# Editing a minibinder against integration host factor subunit beta

The target is integration host factor subunit beta from a Marinimicrobia bacterium. Its site is largely helical, with some strand and loop, and mixes hydrophobic and charged side chains.

Target sequence: MKVKTFTKRDIATEIADRLDATVVDSLMFTNELFTVLREMLTEDHEKVRIEIRNFGVFEVKPTKAKPKARNPHTNEEIFVPAHKKTHFKPGKILKNYLNQPI

The starting binder, 92 residues long, meets this site with two helices: SEELRREDEEDKRKLFMFIAGYYIFSSLIELMGAIMQYRIDKSGGEEREENEEALKRLKRNFKRLKRREERRIRRAKREYRRRKRELRRRSG

This is the structural model for those sequences.
């Protein structure tokens, strides 16, 4: 199975091509976008949601603590504290695009 | 007739995905512009001036893209209608 990996530079190059802009400008915009997304997702709130019209939703919400979890290697009982979990929900348009037959 | 129906549904899907791709991209560029404006409002001096010029370039380039893509969308809609008429002739 082959995996195609795109980077921020690949994203910026595509944006520059579509907009007839420089890669320098496009990379600056791309970097700022993900910097701000990261900063918002890591803010100290009980739950964070970033809604991007026509694309999807990023969420950060707490997990429940697991006071009686078990280490599968040692079979010892361990405590798993509550932590934060991330999730991306594709929007309707993106979901419909991805549901095309292959 | 079932085959022609299948062809029409595929043509509709292709047209929808083309238009949808534009709207997704357009929304992301609008978001990038909003984020840059936020950075400008918090910046000063030479950095602010450079960011203001970059944002002006983004807005001009985006306006040009919108005009181009709207023309391409209109062409794609016309081609879909022409092909749909062609499919109906083949069924008659």
């Amino acid at each position: 199975m082959k995996v195609k990996t795109f980077t921020k530079r690949d994203i910026a190059t595509e944006i520059a091509d579509r907009l007839d802009a420089t890669v320098v400008d496009s990379l600056m915009f791309t970097n700022e976008l993900f910097t701000v997304l990261r900063e918002m997702l890591t803010e100290d709130h009980e739950k964070v949601r970033i809604e991007i019209r026509n694309f999807g939703v990023f969420e950060v919400k707490p997990t429940k603590a697991k006071p009686k979890a078990r280490n599968p290697h040692t079979n010892e009982e361990i405590f798993v504290p509550a932590h934060k979990k991330t999730h991306f929900k594709p929007g309707k348009i993106l979901k419909n695009y991805l549901n095309q037959p292959i | 007739s079932e085959e022609l129906r299948r062809e029409d549904e595929e043509d509709k899907r292709k047209l929808f995905m083309f238009i949808a791709g534009y709207y997704i991209f357009s929304s992301l560029i609008e978001l990038m512009g909003a984020i840059m404006q936020y950075r400008i409002d918090k910046s000063g001096g030479e950095e602010r001036e450079e960011n203001e010029e970059a944002l002006k370039r983004l807005k001009r380039n985006f306006k040009r893209l919108k005009r181009r893509e709207e023309r391409r969308i209109r062409r794609a809609k016309r081609e879909y209608r022409r092909r749909k008429r062609e499919l109906r002739r083949r069924s008659g």

All structures and binding outcomes here come from computation rather than measurement. Each mutant is made from, and compared with, the best design so far, called the reference. Residues belong to the binder unless marked as the target's.

## 1. L31->F + R39->E

In helix 1, L31 touches target L33 and I52, while R39 forms a salt bridge with target E32. Does this mutant bind more tightly than the reference?

No, far less tightly, by prediction. No reliable complex emerges. E39 may repel target E32, but the two edits cannot be separated here.

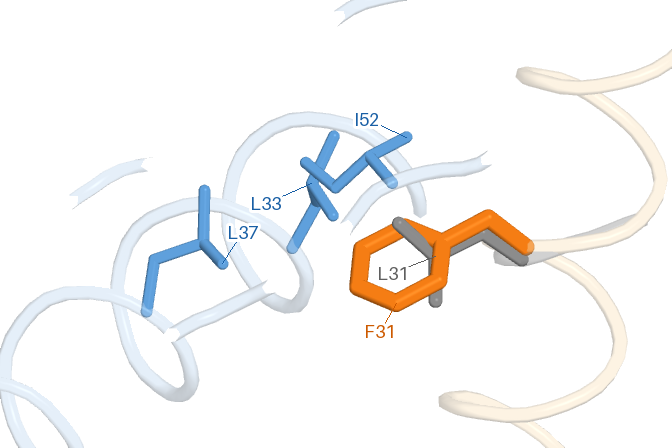
L31->F overlaid on the earlier pose, with the old side chain gray, the new one orange, and target L33, L37 and I52 blue. Each close-up shows one of several predicted models, with close polar atoms joined by dashes; the text follows the consensus of the predictions, so the two can differ.

## 2. Y23->L

Y23 in helix 1 only grazes target N54. Is leucine likely to hurt the interaction?

No, it is predicted to help, and this mutant becomes the reference. L23 rests against target I93, probably a better hydrophobic match.

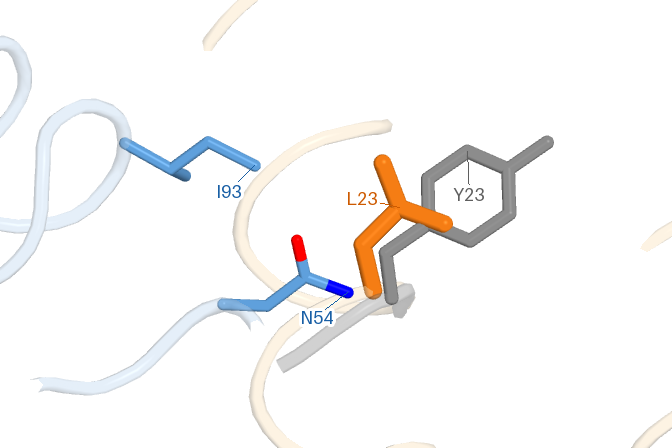
Y23->L beside target N54 and I93.

## 3. F62->Q

F62 in helix 2 lies against target L19. Does glutamine improve binding?

No, modelled binding is far worse. Q62 hardly reaches target L19, although F25 gains target I15. The ring may support the interface or the binder's own packing.

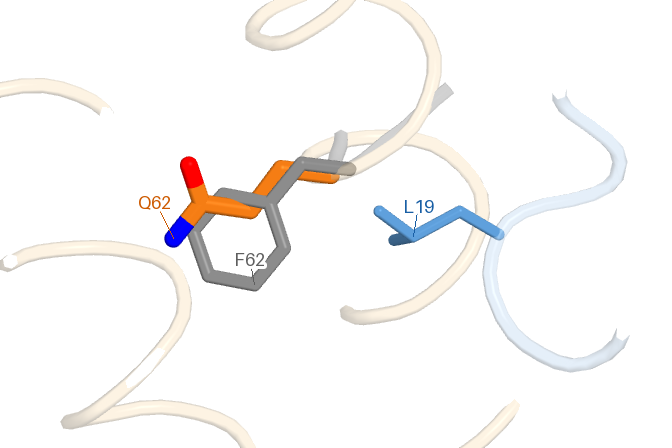
F62->Q beside target L19.

## 4. N61->L

N61 in helix 2 also touches target L19. Would swapping in leucine be an upgrade?

No, a large predicted downgrade. The binder cannot be placed with confidence. A branched, wholly nonpolar side chain may suit this partly polar patch poorly.

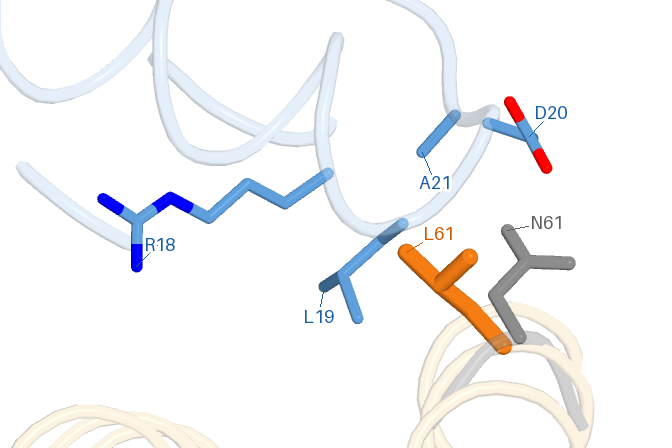
N61->L overlaid on the earlier pose, near target R18, L19, D20 and A21.

## 5. I35->A + N61->Y

I35 in helix 1 contacts target L33 and V36, and N61 contacts target L19. Does this mutant bind more tightly?

Yes, the prediction is tighter, and both edits carry forward. A35 keeps both partners. Y61 spreads across target L19, A21, D25 and F29, hydrogen-bonding to the aspartate. Elsewhere, Y38 gains target V36 and M40, while F62 leaves target L19, among other shifts. Tyrosine's reach plausibly helps, but neither edit is isolated.

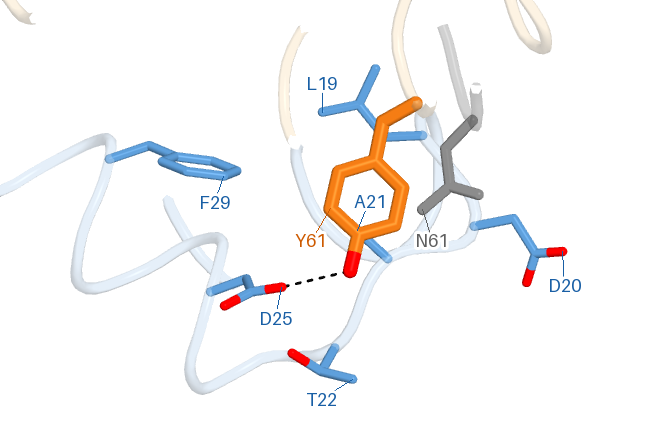
N61->Y among target L19, A21, D25 and F29.

## 6. I24->M

I24 in helix 1 meets target N54 and I93. Is methionine likely to hurt?

No, the computed interaction stays about the same, and the reference stands. M24 keeps both partners and adds target Y97, without evident benefit.

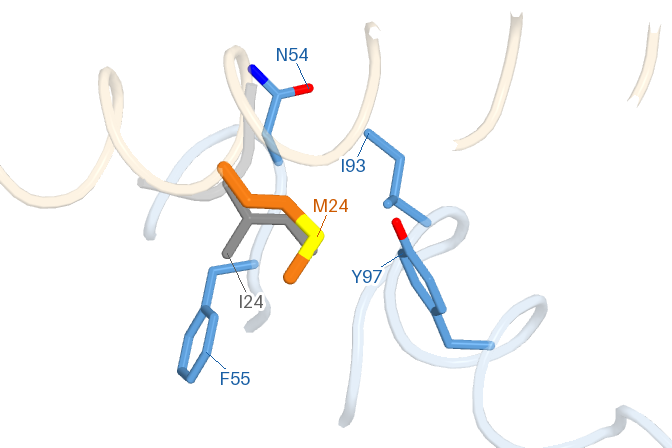
I24->M near target N54, I93 and Y97.

## 7. M17->Y

M17 in helix 1 leans on target Y97. Does tyrosine make the design bind better?

No, predicted binding is about level, so M17 stays. Y17 keeps the contact and hydrogen-bonds to target Q100, perhaps merely replacing a bond to water.

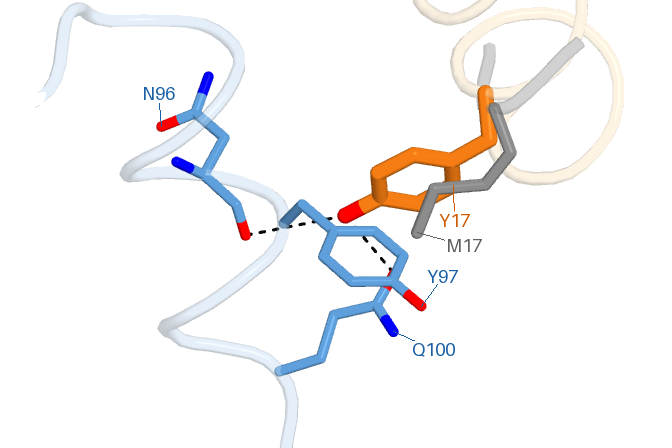
M17->Y near target N96, Y97 and Q100.

## 8. F25->Y + M32->N

In helix 1, F25 touches target I15, R18 and L19, and M32 touches target I15, F29, T30 and L33. Would these swaps be an upgrade?

No, a steep computed downgrade, with no dependable binding geometry. Burying polar asparagine in a greasy patch could be costly, though the new hydroxyl at 25 may contribute.

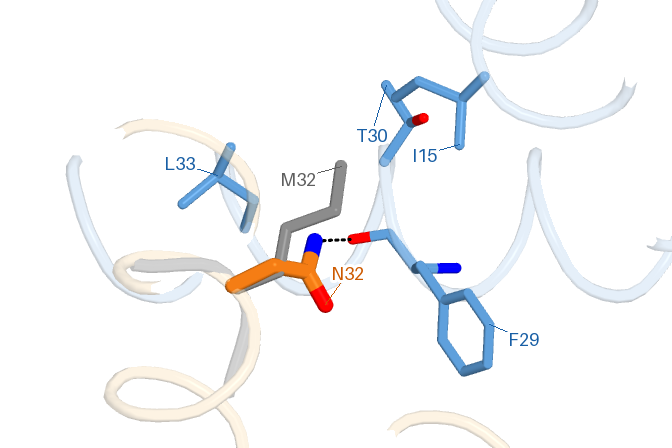
M32->N with target I15, F29, T30 and L33.

## 9. Y61->F

Y61 covers target L19, A21 and F29 and hydrogen-bonds to target D25. Does the phenylalanine mutant bind more tightly?

No, less tightly in the model. F61 keeps the nonpolar partners but loses target D25. Only the hydroxyl is removed, suggesting that its hydrogen bond matters.

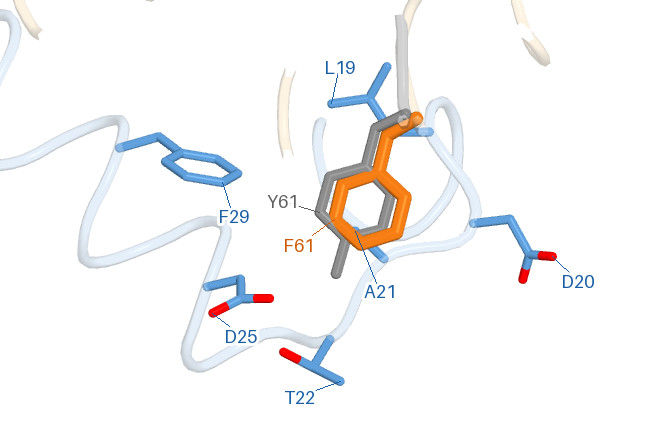
Y61->F among target L19, A21, D25 and F29.

## 10. Y61->R

Y61 reaches both acidic target D25 and its hydrophobic neighbors. Is arginine likely to hurt?

Yes, it is expected to hurt. R61 forms a salt bridge and backbone hydrogen bond with target D20 but abandons tyrosine's partners. The charge pair apparently cannot repay the lost packing.

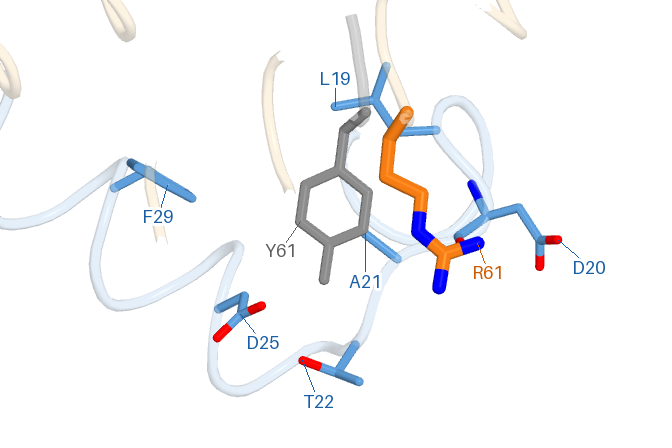
Y61->R near target L19, D20 and D25.

## 11. Y61->I

Y61 lays its ring against target L19 and F29. Does isoleucine improve binding?

No, predicted binding is far worse, and no trustworthy pose results. Together with N61->L, this suggests that hydrophobicity alone is insufficient here.

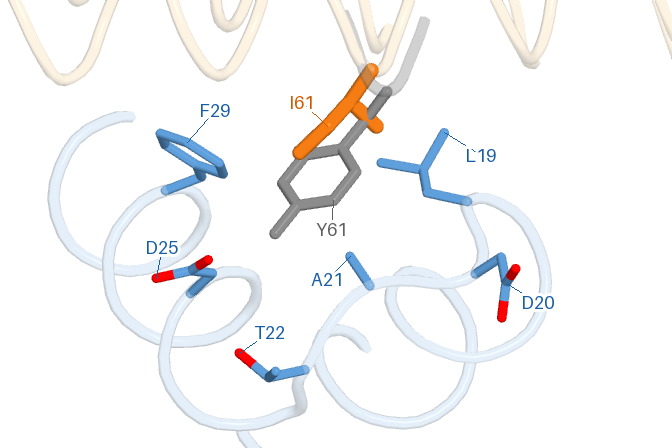
Y61->I with target L19, D25 and F29.

## 12. L31->Y

L31 sits against target L33 and I52. Suppose tyrosine takes its place: is that an upgrade?

No, more of a wash in the prediction, so L31 stays. Y31 adds target L37 and I50, while M32 loses target I15 and T30. Burying a hydroxyl may offset the extra packing.

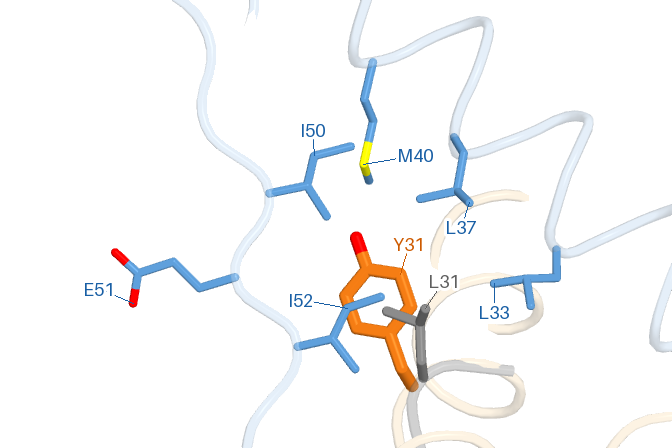
L31->Y among target L33, L37, I50 and I52.

## 13. I24->V + A35->M

I24 touches target N54 and I93, and A35 touches target L33 and V36. Does this mutant bind more tightly?

No, it is modelled as binding less tightly. V24 loses target N54, while M35 adds target L37. Either lost reach at 24 or crowding at 35 could be responsible.

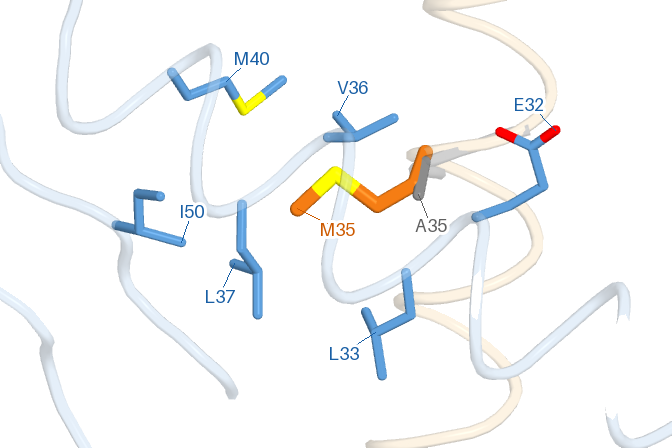
A35->M near target L33, V36 and L37.

## 14. L31->F

L31 still contacts target L33 and I52. Is phenylalanine alone likely to hurt?

No, it is predicted to help, giving a new reference. F31 adds target L37 and I50 as tyrosine does, presumably without the cost of burying a hydroxyl. This points to R39->E as the trouble in mutant 1, although the reference has since changed.

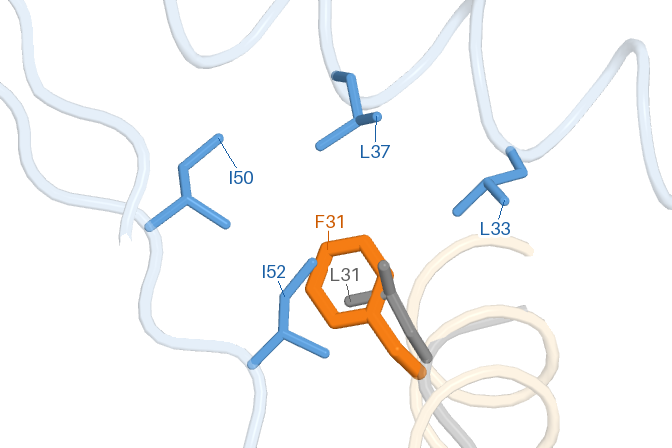
L31->F among target L33, L37, I50 and I52.

## 15. R39->Y + R64->H

R39 pairs with target E32 and touches target V36. R64 in helix 2 hydrogen-bonds to the backbone of target L19 and D20. Do these edits improve binding?

No, computed binding falls sharply. Y39 keeps only target V36, and H64 has no lasting partner. The lost polar links are a likely cause, though their shares are unknown.

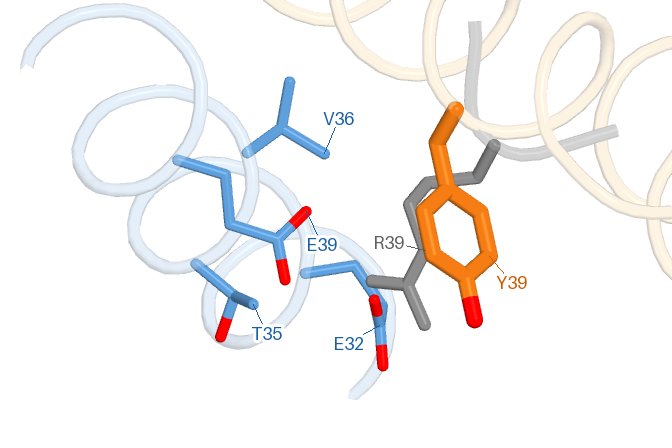
R39->Y near target E32 and V36.

## 16. E50->L + L65->Y

In helix 2, E50 makes no consistent target contact, and L65 touches target L19. Would swapping both be an upgrade?

Yes, a predicted upgrade, and both edits join the reference. Y65 spans target R18 and L19, while L50 remains unengaged. The broader ring may explain the gain, but an indirect effect of L50 is possible.

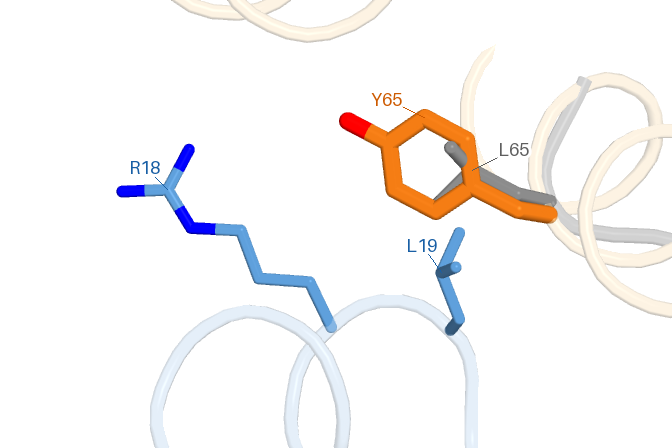
L65->Y beside target R18 and L19.

## 17. A20->M

A20 in helix 1 just brushes target I93 and Y97. Does the methionine mutant bind more tightly?

No, about as tightly by prediction, so A20 stays. M20 settles on target I93 as L23 loses it, seemingly trading one contact for another.

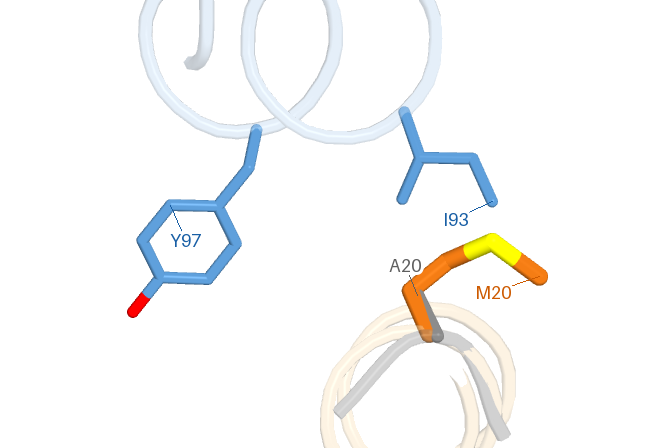
A20->M near target I93 and Y97.

## 18. I24->K + S27->G

In helix 1, I24 touches target I93, and S27 hydrogen-bonds to target N54 and the backbone of target R53. Are these edits likely to hurt?

Yes, the modelled interaction weakens. K24 touches target N54 and I93, but G27 loses serine's bonds, and F16, M17 and L23 lose contacts. Glycine may loosen the helix, or lysine may sit poorly against a hydrophobic partner.

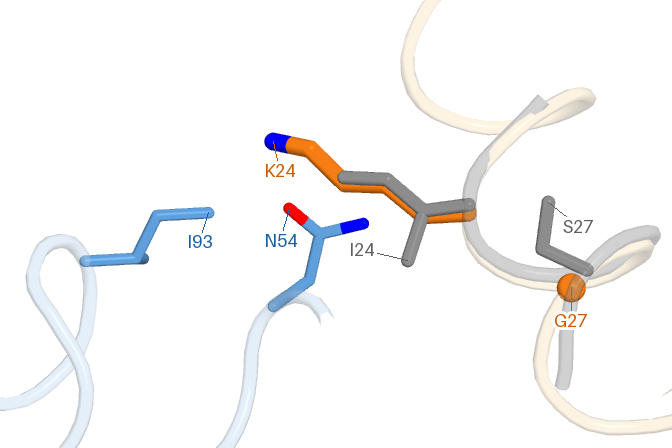
I24->K + S27->G near target N54 and I93, with the old binder overlaid on the new pose.

## What this target wants

The best design is mutant 16, predicted to bind far better than the start. It carries Y23->L + L31->F + I35->A + E50->L + N61->Y + L65->Y.

Final sequence: SEELRREDEEDKRKLFMFIAGYLIFSSLIEFMGAAMQYRIDKSGGEERELNEEALKRLKRYFKRYKRREERRIRRAKREYRRRKRELRRRSG

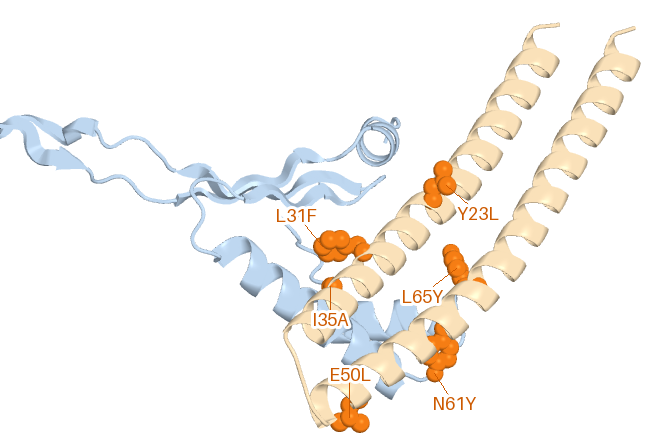
The final complex, with the target pale blue, the binder pale orange, and side chains that differ from the start as orange spheres.

Along helix 1, the predictions favor hydrophobic packing: leucine at 23 against target I93, and phenylalanine at 31 against target L33, L37, I50 and I52. F25, M32 and a small A35 extend that face, flanked by hydrogen-bonding S27 and by R39 opposite target E32, though evidence for these comes only from paired edits.

Along helix 2, they favor aromatic side chains around target L19. Tyrosine at 61 supplies both a ring and a hydroxyl for target D25, and phenylalanine outperforms glutamine at 62. Y65 and the backbone-binding R64 have support from paired edits.

The predictions argue against leucine, isoleucine or arginine at 61 and, less certainly, against making the hydrophobic face polar or removing its flanking polar links. Extra contacts at 17, 20 and 24 bring no clear predicted gain.